A nanobody for a Carnobacterium glyoxalase family protein

The surface covered by this nanobody was a patch of beta strands and neighbouring loops on a glyoxalase family protein from Carnobacterium. It ran out to the protein's C-terminal tail and mixed phenylalanines and methionines with charged side chains.

Target sequence: MTQPIKGIFVNLPVKDLERSRDFFTQLDFNFDPLFTDETGSCMIIGENIYVMLLIEDYFKGFTHQAIADTSSQNEVIVTLLATSKAQVIELCEKAAAAGAEDQPVENTEKFMYYRRFKDLDGHLWEIMCFNMKEMK

Starting nanobody: QVKLQESGGGLVQPGGSLRLSCASSVPISLFNIVGWYRQAPGKQRELVAGIIGADIIEYADSVKGRFTISRDDAKNTVFLQMNSLTTEDTAVYYCNAFKAASGRYKDYWGQGTQVTVSS

In silico complex, binder last:
């Protein structure tokens, strides 16, 4: 690959934009004010890594298909790499306090740790980290 | 297919320096983690230094301030600069590279290079 991809935007439909902004703000995520309006909000995940929260009507304008019913179907998993187990736990506990549905996972390896939750629109998030001292 | 090849080990006096190199047969940017581990006789293999992503660096307490890990993506190479060496640094040093996503992982190890610190 001679020219790498420079970033990513993940677009997620949400039922209530203010509610979703409040949820992710409680998780200490920040939003880019230049790309936030009544149709959507740009959540900053990291350098050139973004999640666009889009009202459903605006999201439907990009597609020929219905928005997935996350109450009964899996769509995608968004996995975020955290720096430590403490960060994974803190972020996921804040999500639960903000109304997320914790999802059980089985952590079988000592050198990585992860947790999952569904946000208020049923989008599935996975937060993981590595413990390099436990690599064999 | 993936090969990691260490070089730069050898015999050095206490207080001396060595620079280890780990050449990768594939771009280093493909890995989430690259790092150095070591194993002294009769001991378990232990982390020496590692890089997560672009700039999250972790060192073992015993080497902090003396060793520096770095990477050169253009050369597909990970380096370990080792300064102020002591006899406790004598070990086989292994390069490690790791890729993981969504509960799946693959790890790769070099064959090791001997570092001997002896007066």
């Amino acid at each position: 690959m001679t020219q790498p991809i420079k970033g990513i935007f993940v677009n997620l439909p949400v039922k209530d934009l203010e509610r979703s902004r409040d949820f992710f703000t409680q998780l200490d995520f920040n939003f880019d004010p230049l790309f936030t309006d009544e149709t959507g909000s740009c959540m900053i995940i990291g350098e050139n890594i973004y999640v666009m929260l889009l009202i459903e009507d605006y999201f439907k304008g990009f597609t020929h298909q219905a928005i997935a019913d996350t109450s009964s179907q899996n769509e995608v998993i968004v996995t975020l790499l955290a720096t430590s187990k403490a960060q994974v736990i803190e972020l996921c506990e804040k999500a639960a306090a903000a109304g997320a549905e914790d999802q059980p996972v089985e952590n079988t390896e000592k050198f990585m740790y992860y947790r999952r939750f569904k946000d208020l629109d049923g989008h599935l998030w996975e937060i993981m980290c590595f413990n390099m001292k436990e690599m064999k | 297919q993936v090969k990691l090849q260490e070089s730069g080990g050898g015999l050095v006096q206490p207080g001396g320096s060595l620079r280890l190199s780990c050449a990768s047969s594939v771009p280093i940017s493909l890995f989430n983690i690259v790092g150095w581990y070591r194993q002294a006789p009769g001991k378990q293999r232990e982390l020496v230094a590692g890089i997560i992503g672009a700039d999250i660096i972790e060192y073992a307490d015993s080497v902090k301030g003396r060793f520096t890990i770095s990477r050169d993506d253009a050369k597909n190479t990970v380096f370990l600069q080792m300064n102020s060496l002591t006899t406790e640094d004598t070990a086989v040093y292994y390069c490690n590279a790791f890729k993981a996503a969504s509960g799946r992982y693959k790890d790769y190890w070099g064959q090791g290079t001997q570092v001997t610190v002896s007066s």

All structures and binding effects here came from computation, and none was measured. Each step altered the parent sequence, the best design up to that point, and was compared with it. Residues are numbered sequentially along each chain, without an antibody numbering scheme, and CDR1 to CDR3 are the nanobody's binding loops.

1. Ile56Asp and Glu58Leu changed CDR2, where Ile56 had rested on target Thr83 and Glu58 had grazed target Met132 and Lys133. Computed binding went down, and the parent sequence stayed. The variant had no reliable modelled placement, so a penalty for putting charge against the threonine was only a guess.

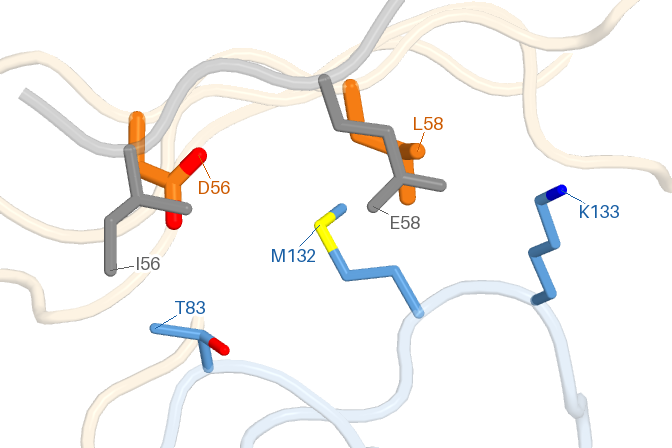
Ile56Asp and Glu58Leu near target Thr83, Met132 and Lys133, with old side chains gray, new ones orange and target residues blue. Only one of the repeated predictions is pictured each time, with dashes for its possible hydrogen bonds; the text counts only contacts that most of the models share.

2. Asn32Ile in CDR1 came with Ile52Leu in CDR2. Asn32 had just reached target Phe130, while Ile52 had leaned on target Met132. The pair came out ahead in the prediction and was kept. Ile32 packed against target Leu81 and Phe130, whereas Leu52 made only light contacts. Covering that greasy spot with a nonpolar side chain plausibly helped, though neither change was tested alone.

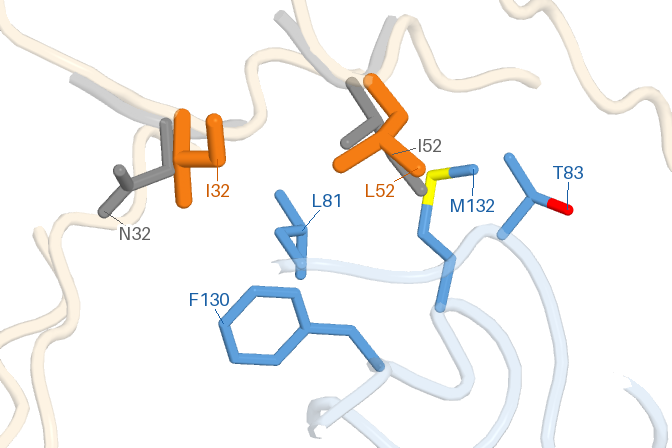
Asn32Ile and Ile52Leu beside target Leu81, Thr83, Phe130 and Met132.

3. In CDR3, Ser102Lys replaced a hydrogen bond partner of target Glu126, and Tyr105Leu replaced a ring lying on target Phe111 and Met112. Computed binding held about level, and neither change was adopted. Lys102 formed a salt bridge with the glutamate but sat near the target's positive Arg116, so attraction and repulsion may have cancelled. Leu105 kept only the phenylalanine contact.

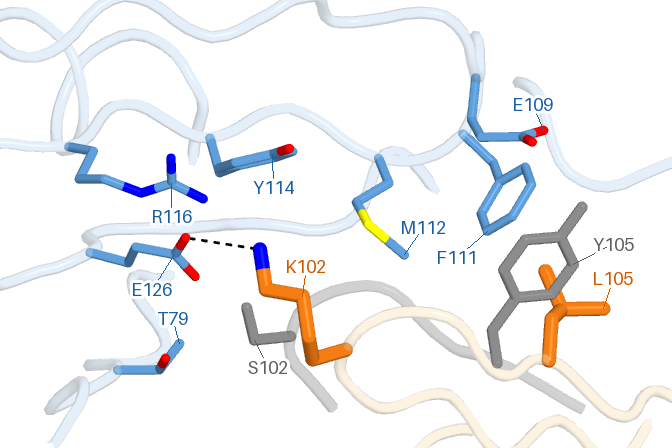
Ser102Lys and Tyr105Leu with target Phe111, Met112, Arg116 and Glu126.

4. Ile33Met, Asn96Tyr and Phe98Tyr went in together. Ile33 had covered target Phe130 and Met132, Asn96 had brushed target Met135, and Phe98 had nestled among target Phe111, Phe130 and Met135. The variant scored far below the parent sequence. No trustworthy complex emerged, leaving the cause open, though extra bulk and hydroxyl groups might have disrupted this nonpolar cluster.

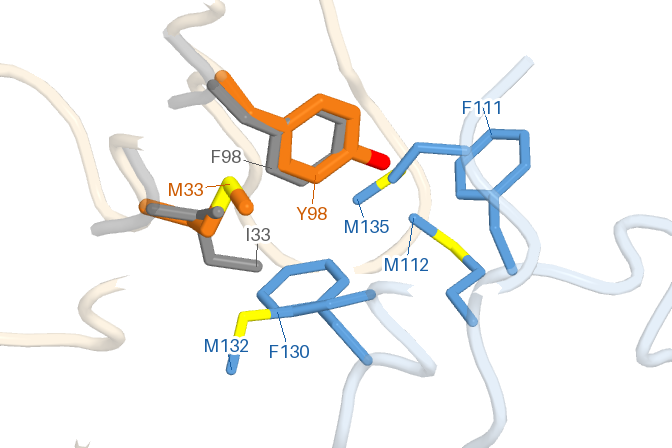
Phe98Tyr and Ile33Met among target Phe111, Phe130, Met132 and Met135.

5. Glu58Asp shortened a side chain that now formed a salt bridge with target Lys133, and Phe98Glu removed the ring from target Phe111, Phe130 and Met135. This design came out behind in the prediction. Asp58 scarcely reached the target, and binder Tyr37 lost target Met135. Glu98 paired with target Lys136, which also hydrogen bonded to binder Asn96, but these gains apparently could not repay the losses.

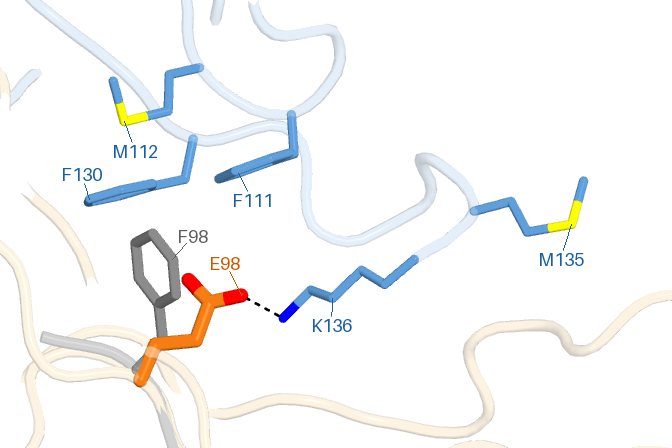
Phe98Glu with target Phe111, Phe130, Met135 and Lys136.

6. Gly53Ala in CDR2 and Asp107Ile in CDR3 altered residues that had made no lasting contact with the target. Computed binding went up, and both were carried forward. Ala53 still had no steady partner, but Ile107 settled on target Phe111 and Met135. Binder Trp109 also gained target Met135, and binder Glu58 gained target Met132. A wider hydrophobic contact seemed the likeliest explanation.

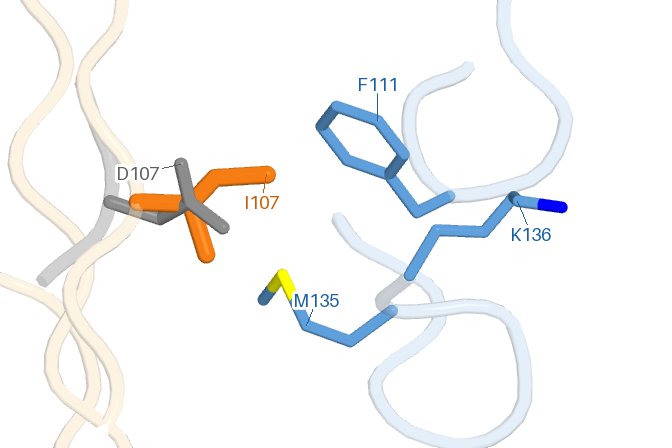
Asp107Ile beside target Phe111, Met135 and Lys136.

7. Ile32Asn was combined with Leu52Arg and Glu58Gly. Ile32 had covered target Leu81 and Phe130, Leu52 had shared that phenylalanine, and Glu58 had held target Met132 and Lys133. The result scored below the parent sequence. Asn32 kept only the phenylalanine, Arg52 skimmed target Thr83, and Gly58 offered no salt bridge. Lost nonpolar cover and lost charge pairing could both have mattered.

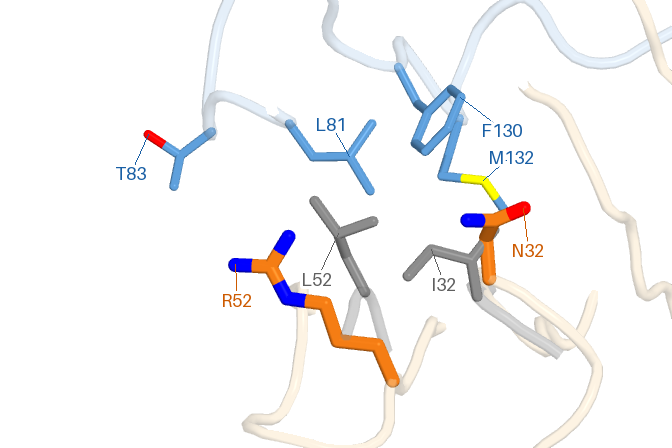
Ile32Asn and Leu52Arg near target Leu81, Thr83, Phe130 and Met132.

8. Ile32Tyr, Phe98Tyr and Ile107Trp enlarged three side chains. Ile32 had touched target Leu81 and Phe130, Phe98 had met target Phe111, Phe130 and Met135, and Ile107 had lain on target Phe111 and Met135. Computed binding went down sharply. Tyr32 kept its partners, but Tyr98 held only the methionine and Trp107 only target Phe111. The bigger rings may have crowded each other on their shared patch.

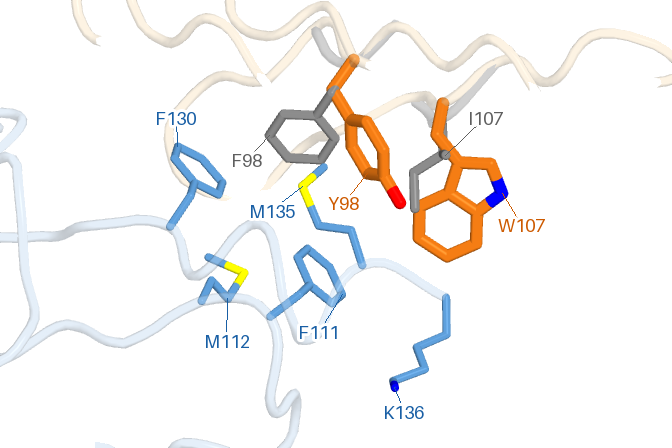
Phe98Tyr and Ile107Trp with target Phe111, Phe130 and Met135.

9. Ile32Tyr and Ile33Phe put rings into CDR1, where the isoleucines had together spanned target Leu81, Phe130 and Met132. The prediction was roughly a tie, so the parent sequence remained. Tyr32 touched target Leu81 and hydrogen bonded to the backbone of target Ala82, while Phe33 met target Met132 and Met135. Both left target Phe130, and binder Glu58 lost its salt bridge, so gains and losses appeared to balance.

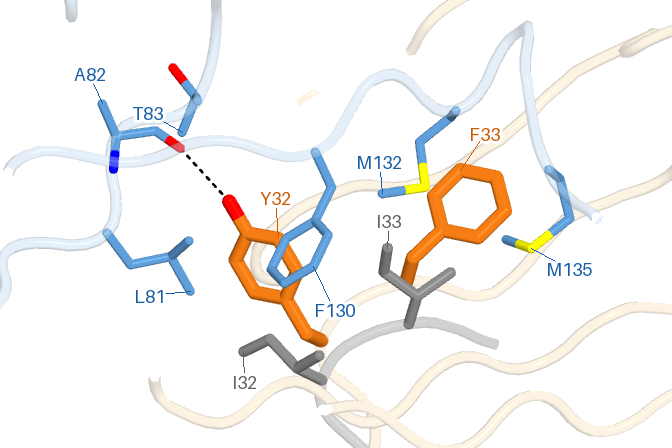
Ile32Tyr and Ile33Phe near target Leu81, Ala82, Phe130, Met132 and Met135.

10. Leu52Phe, Ile56Val and Phe98Ile came next. Leu52 had rested on target Phe130, Ile56 on target Thr83, and Phe98 on target Phe111, Phe130 and Met135. The trio came out behind in the prediction. Phe52 added target Ala82 and Thr83, but Val56 hardly reached the threonine and Ile98 retained only the methionine. Losing the aromatic contacts at 98 may have outweighed the gains.

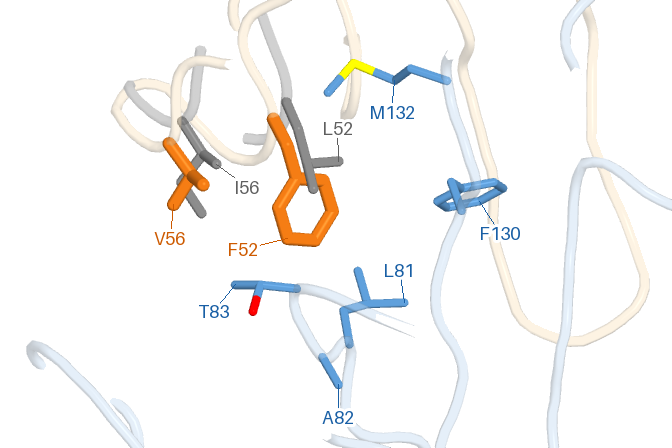
Leu52Phe and Ile56Val beside target Ala82, Thr83 and Phe130.

11. Val34Leu changed a CDR1 residue with no regular target partner, and Ala100Gly removed a CDR3 methyl group from target Phe130. The design scored above the parent sequence and replaced it. Leu34 stayed off the interface and Gly100 only grazed the ring, so their own contacts did not explain the gain. The loops may have resettled, since binder Ile33, Leu52 and Ser102 picked up target Met135, Met132 and Tyr114, respectively.

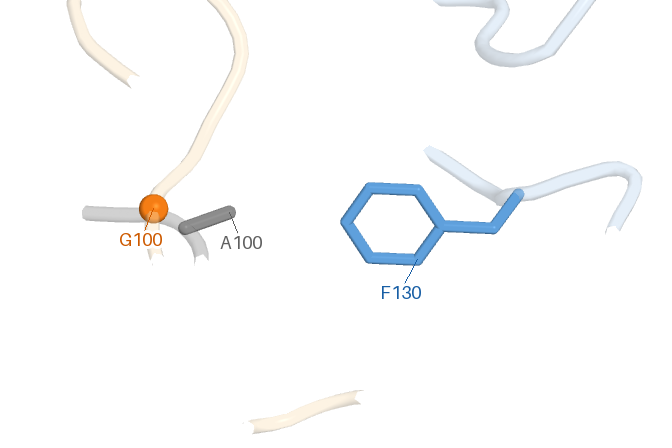
Ala100Gly next to target Phe130.

12. Ile32Val, Leu52Thr and Ile107Leu were tried together. Ile32 had lain on target Leu81 and Phe130, Leu52 on target Phe130 and Met132, and Ile107 on target Phe111, Met135 and Lys136. Computed binding went a long way down. Val32 lost target Leu81, Thr52 only brushed target Met132, and target Lys136 slipped from both Leu107 and binder Tyr105. Small changes in reach and shape probably added up.

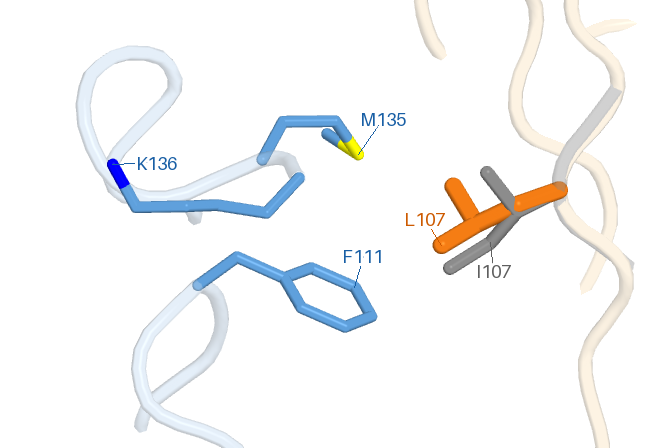
Ile107Leu with target Phe111, Met135 and Lys136.

13. Leu52Trp and Ile107Phe replaced the leucine on target Phe130 and Met132 and the isoleucine on target Phe111, Met135 and Lys136. In the prediction, the pair came out behind. Trp52 spread onto target Leu81, Ala82 and Thr83, but Phe107 missed the lysine, which also lost hydrogen bonds from binder Tyr105 and Trp109. Broader contact in CDR2 apparently did not make up for less contact with the target's tail.

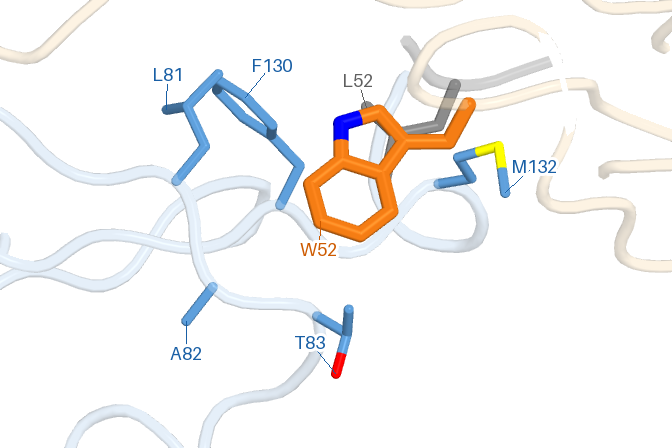
Leu52Trp among target Leu81, Ala82, Thr83, Phe130 and Met132.

14. Ile33Tyr was paired with Ser102Trp. Ile33 had contacted target Phe130, Met132 and Met135, while Ser102 had touched target Tyr114 and hydrogen bonded to target Glu126. This variant scored far below the parent sequence. Trp102 kept those partners and added target Met112 and Arg116, but Tyr33 left the phenylalanine. The salt bridge to target Lys133 and contacts with target Lys136 also went, suggesting that the added bulk shifted the nanobody.

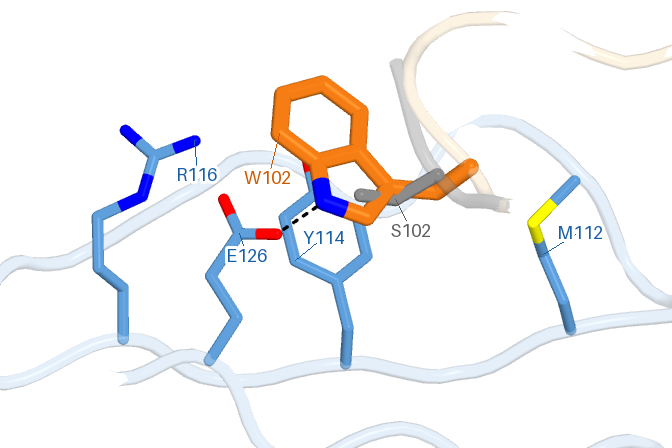
Ser102Trp beside target Met112, Tyr114, Arg116 and Glu126.

15. Ile56Leu altered a residue that by now only skimmed target Thr83, while Gly103Thr and Arg104Lys altered CDR3 residues without stable target contacts. Computed binding went up, making this the new parent sequence. Leu56 still skimmed the threonine, Thr103 lightly touched target Arg116, and Lys104 remained unpartnered. These contacts did not explain the improvement.

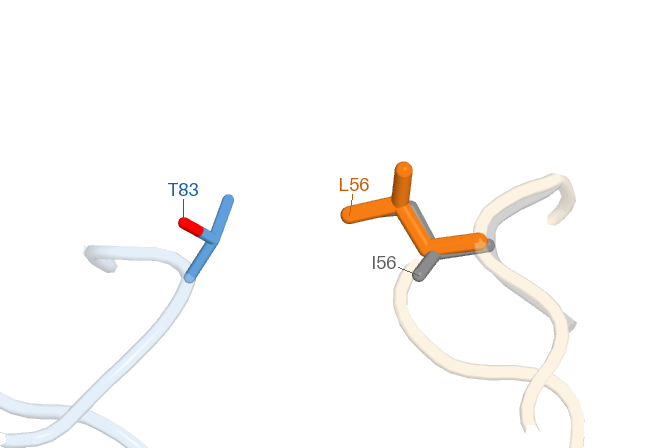
Ile56Leu next to target Thr83.

16. Leu52Ser came with Ala101Ser and Tyr105Trp. Leu52 had covered target Phe130 and Met132, and Ala101 had grazed target Met112 and Met128. Tyr105 had lain on target Phe111 and Met112, hydrogen bonding to target Glu109. The design came out behind in the prediction. Ser101 changed little, Ser52 kept only a faint methionine contact, and Trp105 held its neighbours without the hydrogen bond. Either loss might have been responsible.

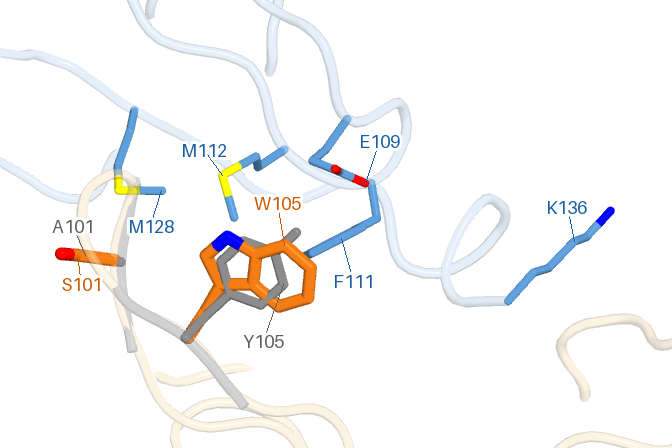
Tyr105Trp and Ala101Ser near target Glu109, Phe111, Met112 and Met128.

17. Glu58Leu replaced the glutamate that lay on target Met132 and paired with target Lys133, and Tyr105Met replaced the tyrosine on target Glu109, Phe111 and Met112. Computed binding went down. Leu58 kept the methionine but could form no salt bridge, while Met105 lost the hydrogen bond and target Met112. Giving up both polar links probably contributed, as may the reduced packing of binder Leu52 and Ile107.

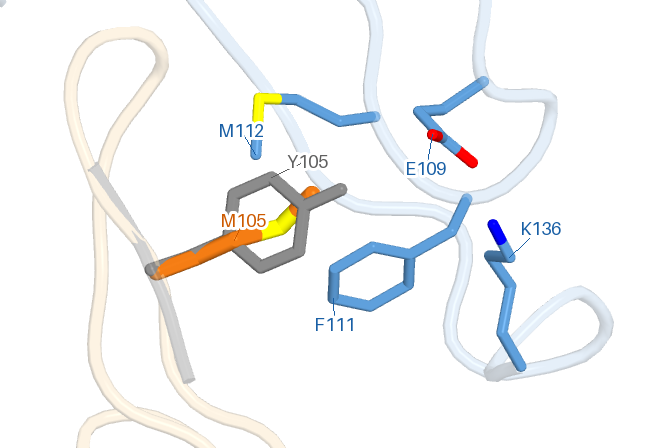
Tyr105Met with target Glu109, Phe111 and Met112.

18. Gly50Arg changed a CDR2 residue at the edge of target Met132, and Ser102Pro changed the serine that touched target Tyr114 and hydrogen bonded to target Glu126. The pair scored far below the parent sequence. Arg50 pressed on that methionine, while binder Leu52 and Glu58 lost it. Pro102 met target Met112, Tyr114, Glu126 and Met128 without a hydrogen bond. Arginine may have displaced its neighbours, and proline may have constrained CDR3.

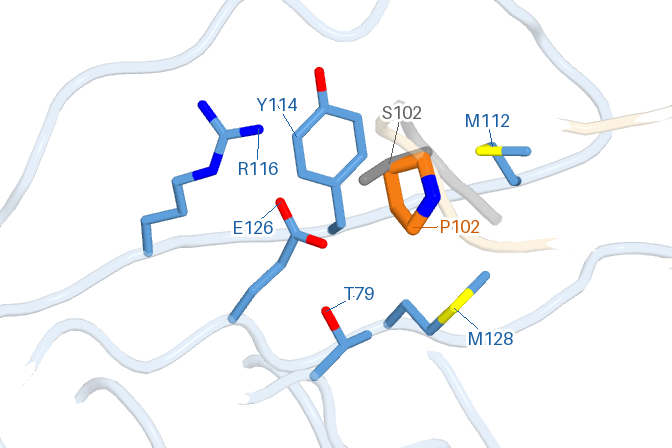
Ser102Pro among target Met112, Tyr114, Glu126 and Met128.

The best design was the one from step 15, which came out far ahead of the start in the prediction and had a confidently modelled interface. It carried Asn32Ile, Val34Leu, Ile52Leu, Gly53Ala, Ile56Leu, Ala100Gly, Gly103Thr, Arg104Lys and Asp107Ile.

Final nanobody: QVKLQESGGGLVQPGGSLRLSCASSVPISLFIILGWYRQAPGKQRELVAGILAADLIEYADSVKGRFTISRDDAKNTVFLQMNSLTTEDTAVYYCNAFKGASTKYKIYWGQGTQVTVSS

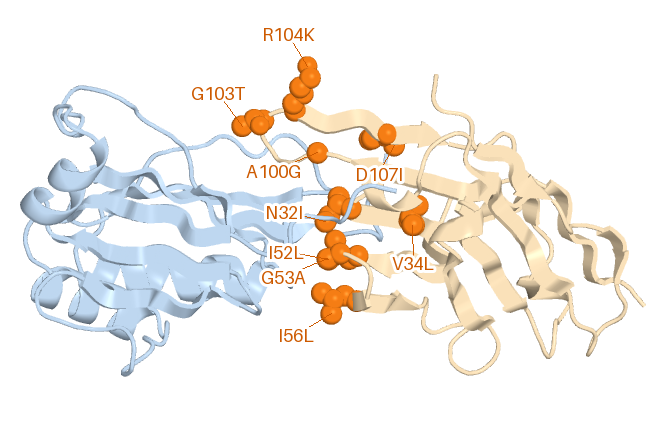
The whole final complex, with the target pale blue, the nanobody pale orange and side chains that differ from the start as orange spheres.

Overall, the predictions favored closely fitted nonpolar cover for target Leu81, Phe111, Phe130, Met132 and Met135. The binder supplied it through aliphatic Ile32, Ile33, Leu52 and Ile107 around the ring of Phe98, backed by framework Tyr37, Leu47 and Trp109. Every variant that replaced binder Phe98, Leu52 or Ile107 fell behind, although changes always came in groups, so individual blame remained an inference.

Around that core, the favored design matched the target's charges with polar partners: binder Glu58 with target Lys133, a small Ser102 with target Glu126, and Tyr105 with target Glu109. These looked more negotiable, since one tied design lost the salt bridge and another replaced both the serine and the tyrosine. Rings at binder positions 32 and 33 were also tolerated in one combination.

The predictions argued against a hydroxyl or charge at binder position 98, shorter or small polar residues at 32 and 52, large rings at 52 and 107, and tryptophan or proline at 102. They favored side chains that filled the hydrophobic patch while leaving their neighbours' contacts in place, especially along the target's tail from Met132 to Lys136.